# Fitting an antibody to an acyl carrier protein

How does a binder grip a surface where acidic side chains lie among small hydrophobic patches and exposed backbone? Covering the patches sheds water favorably, but any polar group buried along the way needs a new partner. This site on an acyl carrier protein from Planctomycetota poses that problem.

Target sequence: MMADEIRQAVRTHLLEDVLAGEDPSNLTDDMPLRTSGIIDSMGVIRLTGFLEQRFGIRVEAHETGVENTDTVDAIVSFVESKAD

The starting binder is an antibody Fv, with heavy (HC) and light (LC) variable domains: VH: QVQLQQSGTELMRPGASVKISCKAFGYSFTFSHINWMKQRPGQGLDWIGYILPLNGVTTNNRKFKGKATLTVDRSSSTAYMELSSLTSEDSAVYYCARMAPSTMSFDYWGQGTLVTVSA VL: DIVLTQSPTYLAVSLGQRATISCRASESVLYLGKNYLHWYQQKPGQPPKLLIYRASNLESGIPARFSGSGSRTDFTLTINPVETDDVATYYCQQNRLMIATFGSGTKLEIK

The two are predicted to dock like this:
């Protein structure tokens, strides 16, 4: 699975969910999402469900920490690690 | 152009409260945290806290908990800081600053608001 | 809270020479591969101005004679060559995990 494809899907999810109505250019891929308060616990749950459904991966509860979910870059890397 | 415009000088008595405004221009107000800083005359900078206009989430420096209350009005793109129970120790210049979303740096600052608390 | 210790408090440098300002953090400011330490210049009566973000990135519109280096706990702002316009107070600031602290400042003078 190509990193560009993963990145675009993750960005689209965020821009349709928590960032609805926002200019896509305001979402940069290294922008903190969780530690900044943009995504709350419910947003993490919805993100996790999206990743599982879209990419056919299993996300364990212990894997949903900020290290794997705090930026688009981190999310893409996490999905790549699971899809291999 | 990005600009933060603060309200003017406040001359206050001890025990009063004051509300300072910070109006944002030229960028999407919603996703950039507004941070507040205190600087006493001839002194360094103290971080007070921030507010995210998107959802009103705040974090305050523990030194200012109960002293400073941060709010926003998204419709007017304006952030506010209220200082309560003023003492002479609250006499300072107060700045608002935008935190750039990806770099987390304070890239644009308001001009500052002088608050003077006199007995 | 992460304490930032700047040195020296006062720095006098000859015009055209190199100025070096140190900032040491009590804990690492590294988060997800990036150092969340920034440098600002402040002149009397003005708000601080961003010079360097995330340790080493030059802010748009800032002269290339300003540079930043360092990682984790030890950081340096370098001004080379120093010009008269650089007379100011310089602050480091970190906000790892969104909790900000400032260094106490370094006042630069021309000798």
């Amino acid at each position: 699975m190509m990193a560009d494809e993963i990145r675009q899907a993750v960005r689209t999810h965020l821009l349709e969910d928590v960032l609805a109505g926002e200019d896509p250019s305001n979402l940069t891929d290294d922008m903190p999402l969780r530690t900044s308060g943009i995504i709350d616990s419910m947003g993490v749950i919805r993100l996790t469900g999206f990743l599982e459904q879209r990419f056919g991966i299993r996300v364990e509860a212990h894997e949903t920490g900020v290290e794997n979910t705090d930026t688009v870059d981190a999310i893409v890397s996490f999905v790549e690690s699971k899809a291999d | 152009q990005v600009q933060l415009q603060q309200s003017g000088t406040e001359l206050m008595r001890p025990g009063a409260s004051v509300k300072i405004s910070c109006k944002a221009f030229g960028y999407s107000f919603t996703f950039s945290h507004i941070n507040w800083m205190k600087q006493r005359p001839g002194q360094g900078l103290d971080w007070i806290g921030y507010i995210l206009p998107l959802n009103g989430v705040t974090t305050n420096n523990r030194k200012f908990k109960g002293k400073a209350t941060l709010t926003v009005d998204r419709s007017s793109s304006t952030a506010y800081m209220e200082l309560s129970s003023l003492t002479s120790e609250d006499s300072a210049v107060y700045y608002c600053a935008r935190m750039a979303p990806s770099t987390m740096s304070f890239d644009y600052w308001g001009q500052g608001t002088l608050v003077t608390v006199s007995a | 809270d992460i304490v930032l210790t700047q040195s020296p408090t006062y720095l006098a440098v000859s015009l055209g020479q190199r100025a070096t300002i140190s900032c040491r953090a009590s804990e690492s400011v590294l988060y997800l591969g990036k150092n969340y330490l920034h440098w600002y210049q402040q002149k009397p009566g003005q708000p601080p101005k961003l010079l360097i973000y995330r340790a080493s990135n030059l802010e748009s519109g800032i002269p290339a004679r300003f540079s930043g280096s360092g990682s984790r706990t030890d950081f340096t702002l370098t001004i080379n060559p120093v010009e008269t316009d650089d007379v100011a107070t310089y602050y480091c600031q970190q906000n790892r995990l969104m909790i900000a602290t400032f260094g106490s400042g370094t006042k630069l003078e021309i000798k």

Numbering runs sequentially along each chain, and residues without an HC or LC label belong to the target. Every structure and change in binding here is a prediction, not a measurement. Each trial modifies the running best, initially the starting design.

## Trial 1: HC L52T

Q: Is HC L52T predicted to reduce affinity?

A: Yes, sharply. In CDR-H2, HC L52 rests against I38; with threonine, no reliable pose emerges. A shorter, more polar side chain probably covers this hydrophobic spot poorly. The starting design stays.

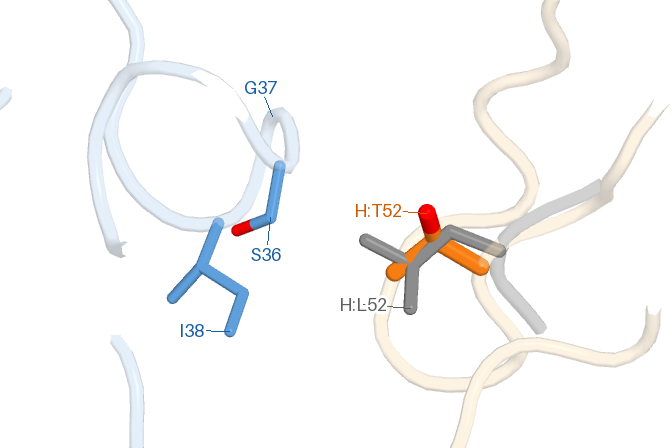
HC L52T near S36, G37 and I38, with old side chains gray, new ones orange and target residues blue in all close-ups. Each close-up shows one of several predicted models, with close polar atoms joined by dashes; the text counts only contacts that most of the models share.

## Trial 2: HC F31L

Q: With HC F31L, would the binder be expected to hold on more firmly?

A: Yes, much more firmly. Leucine keeps this CDR-H1 position's contacts with L19 and E22 and adds N26. Hydrogen bonds also appear from HC T30 to E22 and from HC S102 to T28 and D30. Removing the bulky ring may let the loops settle closer. This becomes the running best.

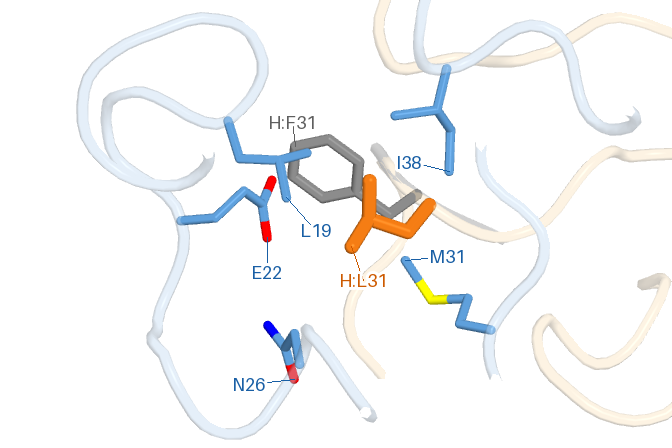
HC F31L among L19, E22, N26, M31 and I38.

## Trial 3: HC S28A and HC V57L

Q: With HC S28A and HC V57L, does the modelled binder become less sticky?

A: No, stickier. In CDR-H1, alanine trades serine's hydrogen bond to N26 for simple packing. In CDR-H2, leucine reaches G37, where valine had no steady contact. Added nonpolar contact may outweigh the lost bond, though neither substitution can take sole credit. Both carry forward.

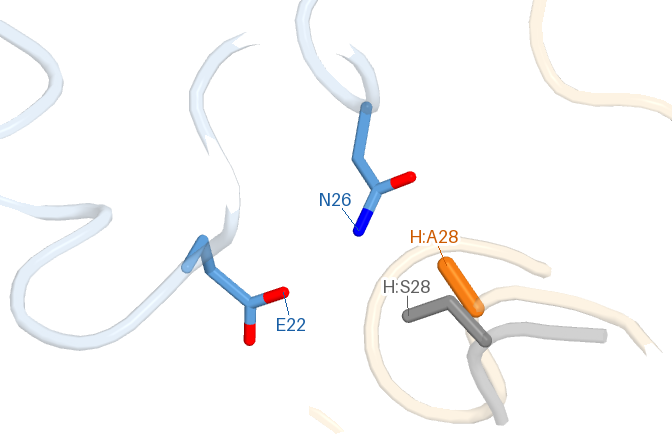
HC S28A beside E22 and N26.

## Trial 4: HC P101D and LC K34R

Q: How do HC P101D and LC K34R alter the predicted interaction?

A: It is greatly diminished. HC P101 in CDR-H3 lies against M31, while LC K34 in CDR-L1 only grazes D30. The variant has no dependable pose. A carboxylate beside methionine is a plausible cause, but the arginine may contribute. Neither is kept.

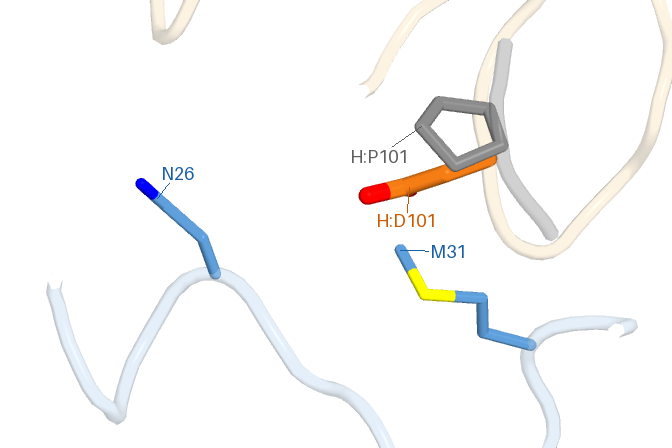
HC P101D near N26 and M31.

## Trial 5: HC T30I and HC L31V

Q: Do HC T30I and HC L31V reduce computed affinity?

A: Yes. Isoleucine touches E22 but cannot make threonine's hydrogen bond. Where leucine packed against E22 and N26, the shorter valine merely brushes L19, N26 and I38. Either loss could matter, and both substitutions are dropped.

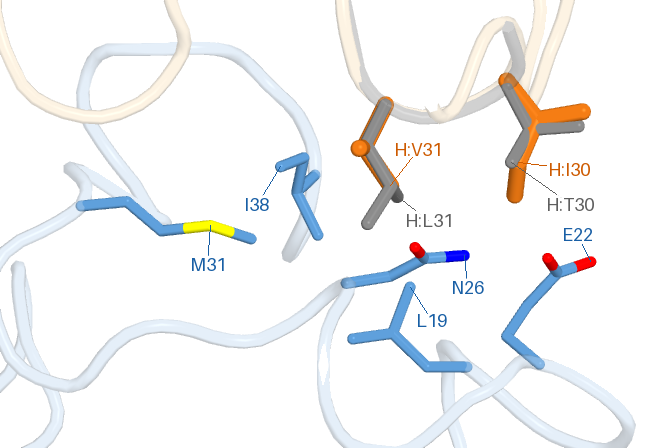
HC T30I and HC L31V with L19, E22, N26, M31 and I38.

## Trial 6: HC H33F and HC L52G

Q: Would HC H33F with HC L52G give a firmer predicted hold?

A: No, a far weaker one, with no convincing pose. HC H33 in CDR-H1 packs against S36 and hydrogen-bonds to its backbone. Phenylalanine cannot form that bond, and glycine removes the side chain covering I38. The pair is discarded.

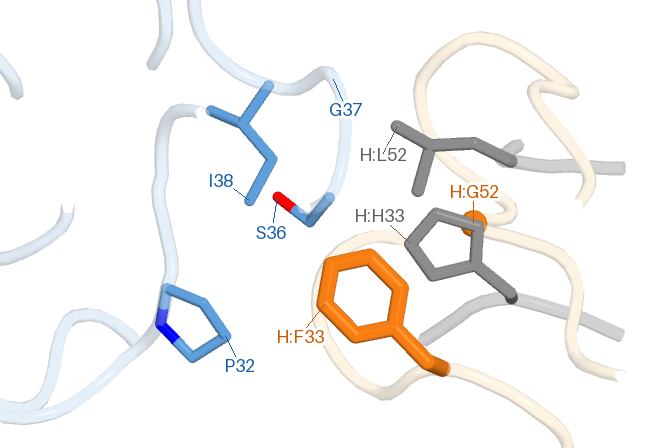
HC H33F and HC L52G near P32, S36, G37 and I38.

## Trial 7: HC L52M and LC Y31D

Q: Do HC L52M and LC Y31D make the modelled binder less sticky?

A: Yes, much less. Methionine still meets I38, but aspartate in CDR-L1 loses tyrosine's contact with T35. HC L57 also leaves G37, and LC M98 in CDR-L3 leaves S36. Swapping a broad ring for a negative charge probably suits this acidic target badly, though methionine may share the blame. Neither is kept.

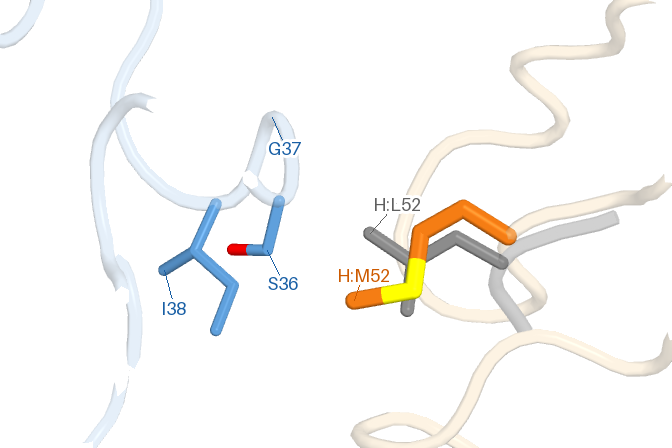
HC L52M beside S36, G37 and I38.

## Trial 8: HC P101L

Q: What does HC P101L do to the computed interaction?

A: It diminishes it. Leucine keeps M31 and adds P32, and HC L54 gains contact with E22. However, HC S102 loses both hydrogen bonds and HC M104 leaves P32. Proline's compact, rigid ring may position these CDR-H3 neighbors. Proline stays.

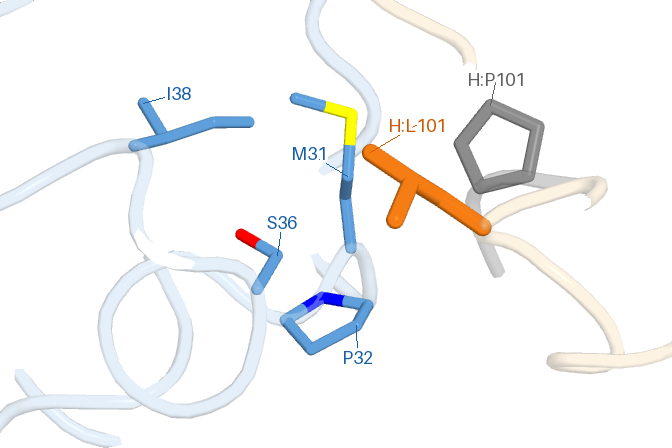
HC P101L with M31, P32, S36 and I38.

## Trial 9: HC L54G

Q: Is HC L54G expected to reduce affinity?

A: Yes. This second CDR-H2 leucine also rests on I38, whereas glycine makes no lasting contact. The lost hydrophobic cover is the likely cost, and leucine stays.

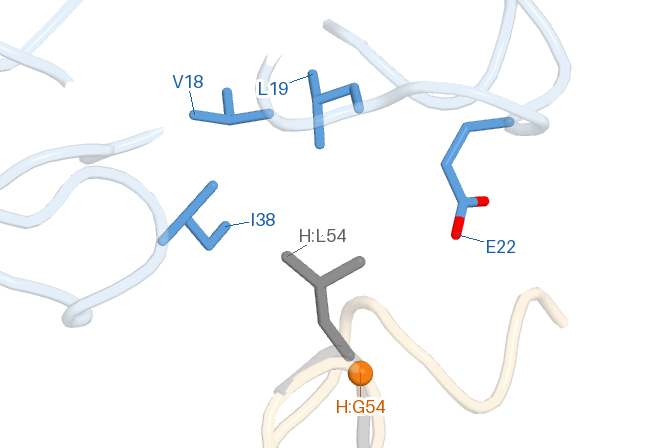
HC L54G near V18, L19, E22 and I38.

## Trial 10: HC A28S and HC P101D

Q: With HC A28S and HC P101D, would the modelled grip be firmer?

A: No, far looser. Serine regains its hydrogen bond to N26, and aspartate takes proline's place against M31. HC L31 gains L19 and LC Y31 bonds to D70, but HC S102 loses both hydrogen bonds and LC L32 leaves V66. The echo of trial 8 suggests that replacing proline unsettles CDR-H3. Neither is kept.

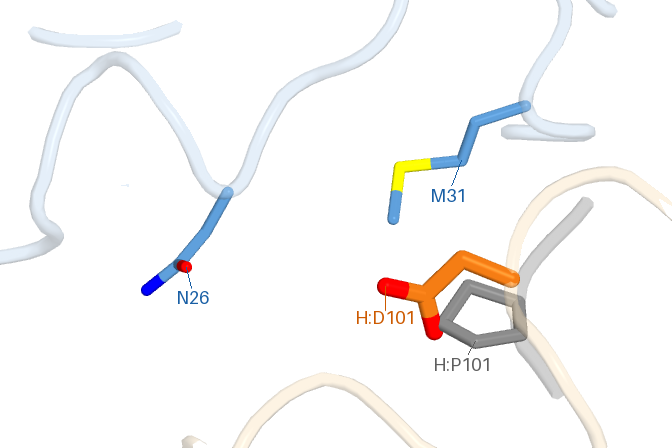
HC P101D beside N26 and M31.

## Trial 11: HC T30V and HC H33F

Q: Is the binder predicted to be less sticky with HC T30V and HC H33F?

A: Yes, much less, and no trustworthy pose forms. The new side chains have similar shapes to the old but cannot hydrogen-bond to E22 or the S36 backbone. Leaving those polar groups unpartnered may be costly. Both are dropped.

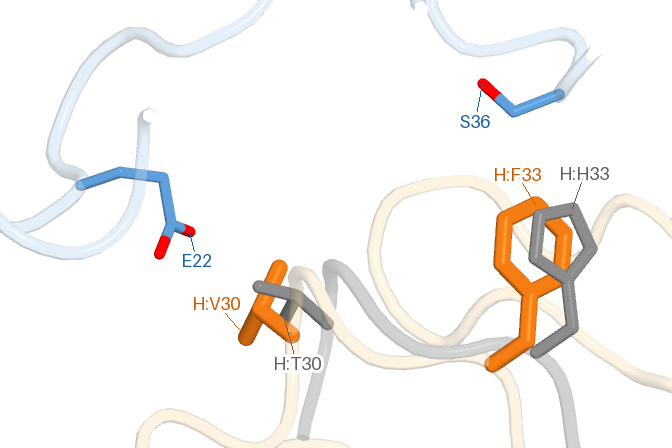
HC T30V and HC H33F with E22 and S36.

## Trial 12: HC T30K and HC L31I

Q: How do HC T30K and HC L31I change the predicted interaction?

A: It is enhanced. Lysine turns the hydrogen bond with E22 into a salt bridge. Isoleucine keeps leucine's contacts with E22 and N26 and adds M31. Charge pairing and closer packing could both contribute. The pair joins the running best.

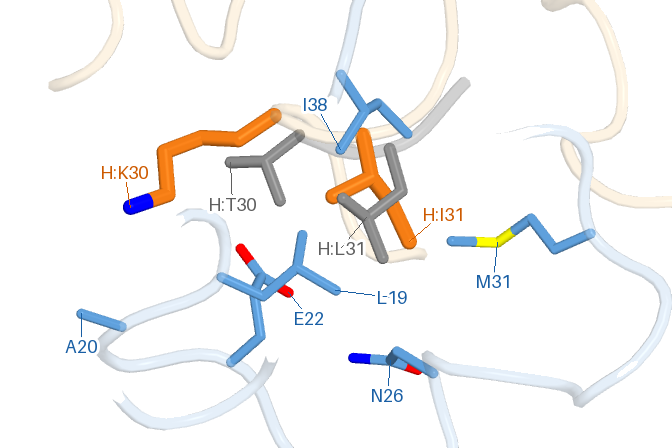
HC T30K and HC L31I among L19, A20, E22, N26, M31 and I38.

## Trial 13: HC L52F and HC L54V

Q: Do HC L52F and HC L54V lower the expected affinity?

A: Yes, steeply. Phenylalanine still touches I38, but valine no longer does. HC N55 loses its hydrogen bond to the G37 backbone, and HC I31 shifts from N26 and M31 to L19. Hydrophobicity alone seems insufficient without the matching shape. Both leucines stay.

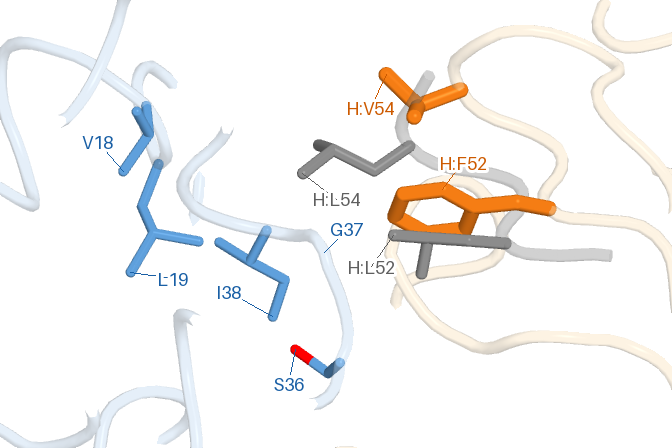
HC L52F and HC L54V near V18, L19, S36, G37 and I38.

## Trial 14: HC P101I

Q: Would HC P101I be expected to hold the target more firmly?

A: No, less firmly. Isoleucine adds P32 and S36 to proline's contact with M31. Yet HC S102 loses its bond to T28, HC A28 leaves N26 and HC I31 leaves M31. Again, a larger side chain appears to displace its neighbors. Proline stays.

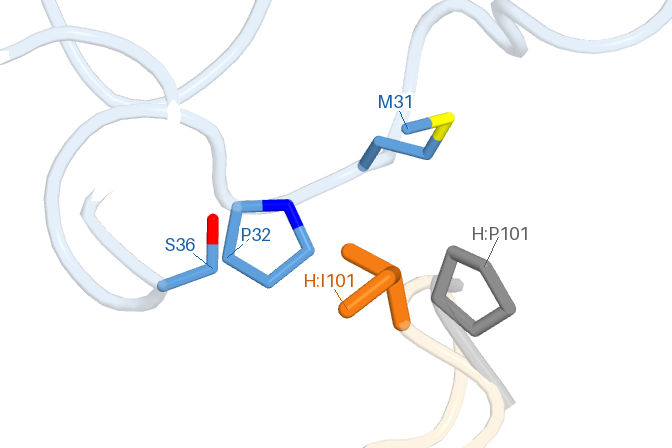
HC P101I with M31, P32 and S36.

## Trial 15: HC N55Y

Q: Does HC N55Y make the modelled binder less sticky?

A: Yes. In CDR-H2, asparagine hydrogen-bonds to the G37 backbone; tyrosine bonds to the I38 backbone instead and packs against that residue. These contacts do not explain the decline. Asparagine stays.

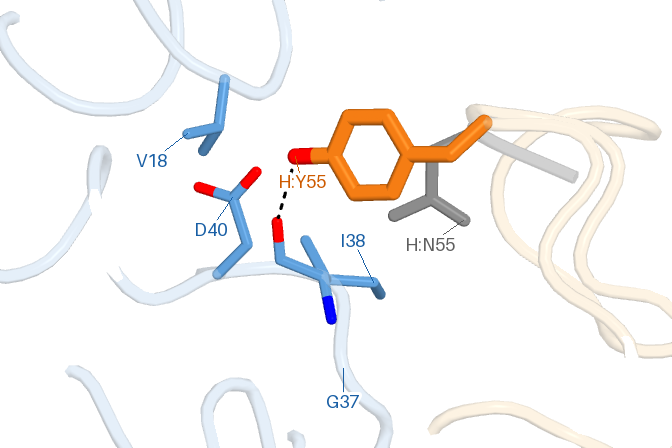
HC N55Y near V18, G37, I38 and D40.

## Trial 16: HC L54P and LC Y31R

Q: How do HC L54P and LC Y31R affect the computed interaction?

A: It is greatly diminished, leaving no reliable pose. The original residues packed against I38 and T35, respectively. Proline may distort CDR-H2, while flexible arginine may be a poor stand-in for tyrosine's flat ring. Neither is kept.

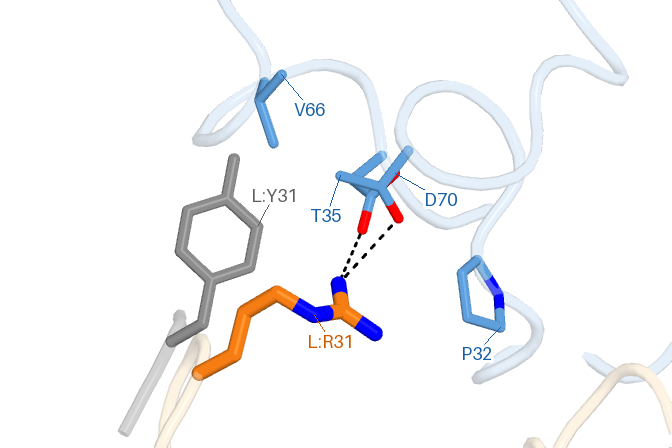
LC Y31R with P32, T35, V66 and D70.

## Trial 17: LC Y31V and LC K34D

Q: Are LC Y31V and LC K34D predicted to reduce affinity?

A: Yes, markedly. Valine loses tyrosine's contact with T35, aspartate loses lysine's faint touch on D30, and LC M98 also leaves T35. Shorter reach and repulsion from D30 are both plausible causes. The pair is discarded.

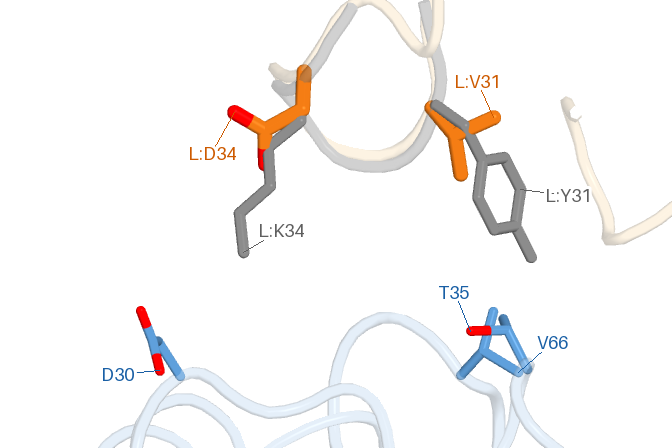
LC Y31V and LC K34D near D30, T35 and V66.

## Trial 18: HC I31D and LC L32E

Q: Would HC I31D with LC L32E give a firmer modelled hold?

A: No, a far weaker one, without a credible pose. HC I31 packed against E22, N26 and M31, and LC L32 in CDR-L1 against helical V66, E67 and D70. Both substitutions put negative charge where a hydrophobic side chain met acidic residues, probably causing repulsion. Neither is kept.

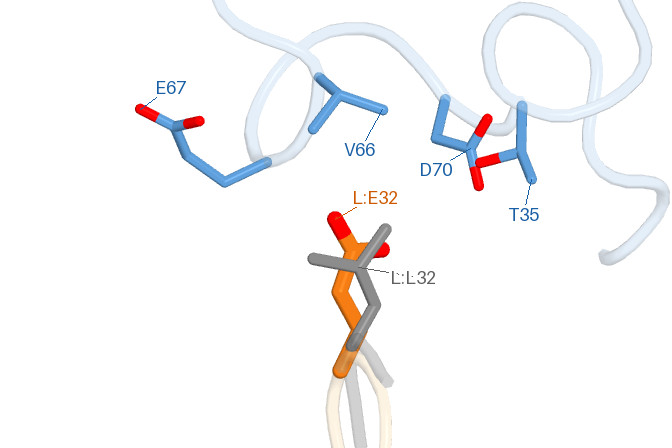
LC L32E, laid onto the earlier design's pose, with T35, V66, E67 and D70.

## What this target wants from a binder

The overall best is the trial 12 design, predicted to bind far better than the start through a confidently modelled interface. It carries HC S28A, T30K, F31I and V57L, although HC L57 no longer shows a steady contact.

Final sequence: VH: QVQLQQSGTELMRPGASVKISCKAFGYAFKISHINWMKQRPGQGLDWIGYILPLNGLTTNNRKFKGKATLTVDRSSSTAYMELSSLTSEDSAVYYCARMAPSTMSFDYWGQGTLVTVSA VL: DIVLTQSPTYLAVSLGQRATISCRASESVLYLGKNYLHWYQQKPGQPPKLLIYRASNLESGIPARFSGSGSRTDFTLTINPVETDDVATYYCQQNRLMIATFGSGTKLEIK

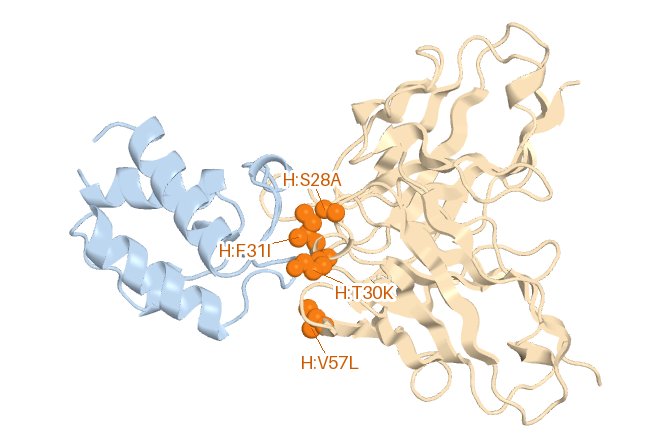
The final complex, with the target pale blue, the binder pale orange and side chains that differ from the start as orange spheres.

The predictions favor fitted hydrophobic side chains: leucines at HC 52 and 54 over I38, leucine or isoleucine at HC 31 against E22 and N26, and proline at HC 101 against M31. They favor polar partners alongside, with HC K30 facing E22, HC H33 and N55 bonding to the S36 and G37 backbone, and HC S102 bonding to T28 and D30. LC Y31 against T35 and LC L32 against V66, E67 and D70 complete the grip. The preferences at HC 30, HC 33 and the LC positions rest on paired substitutions and are less certain.

The predictions argue against shrinking the CDR-H2 leucines, enlarging HC P101, removing hydrogen-bonding groups at HC 30 and 33, and adding acidic side chains, which appear only in variants with much weaker computed binding.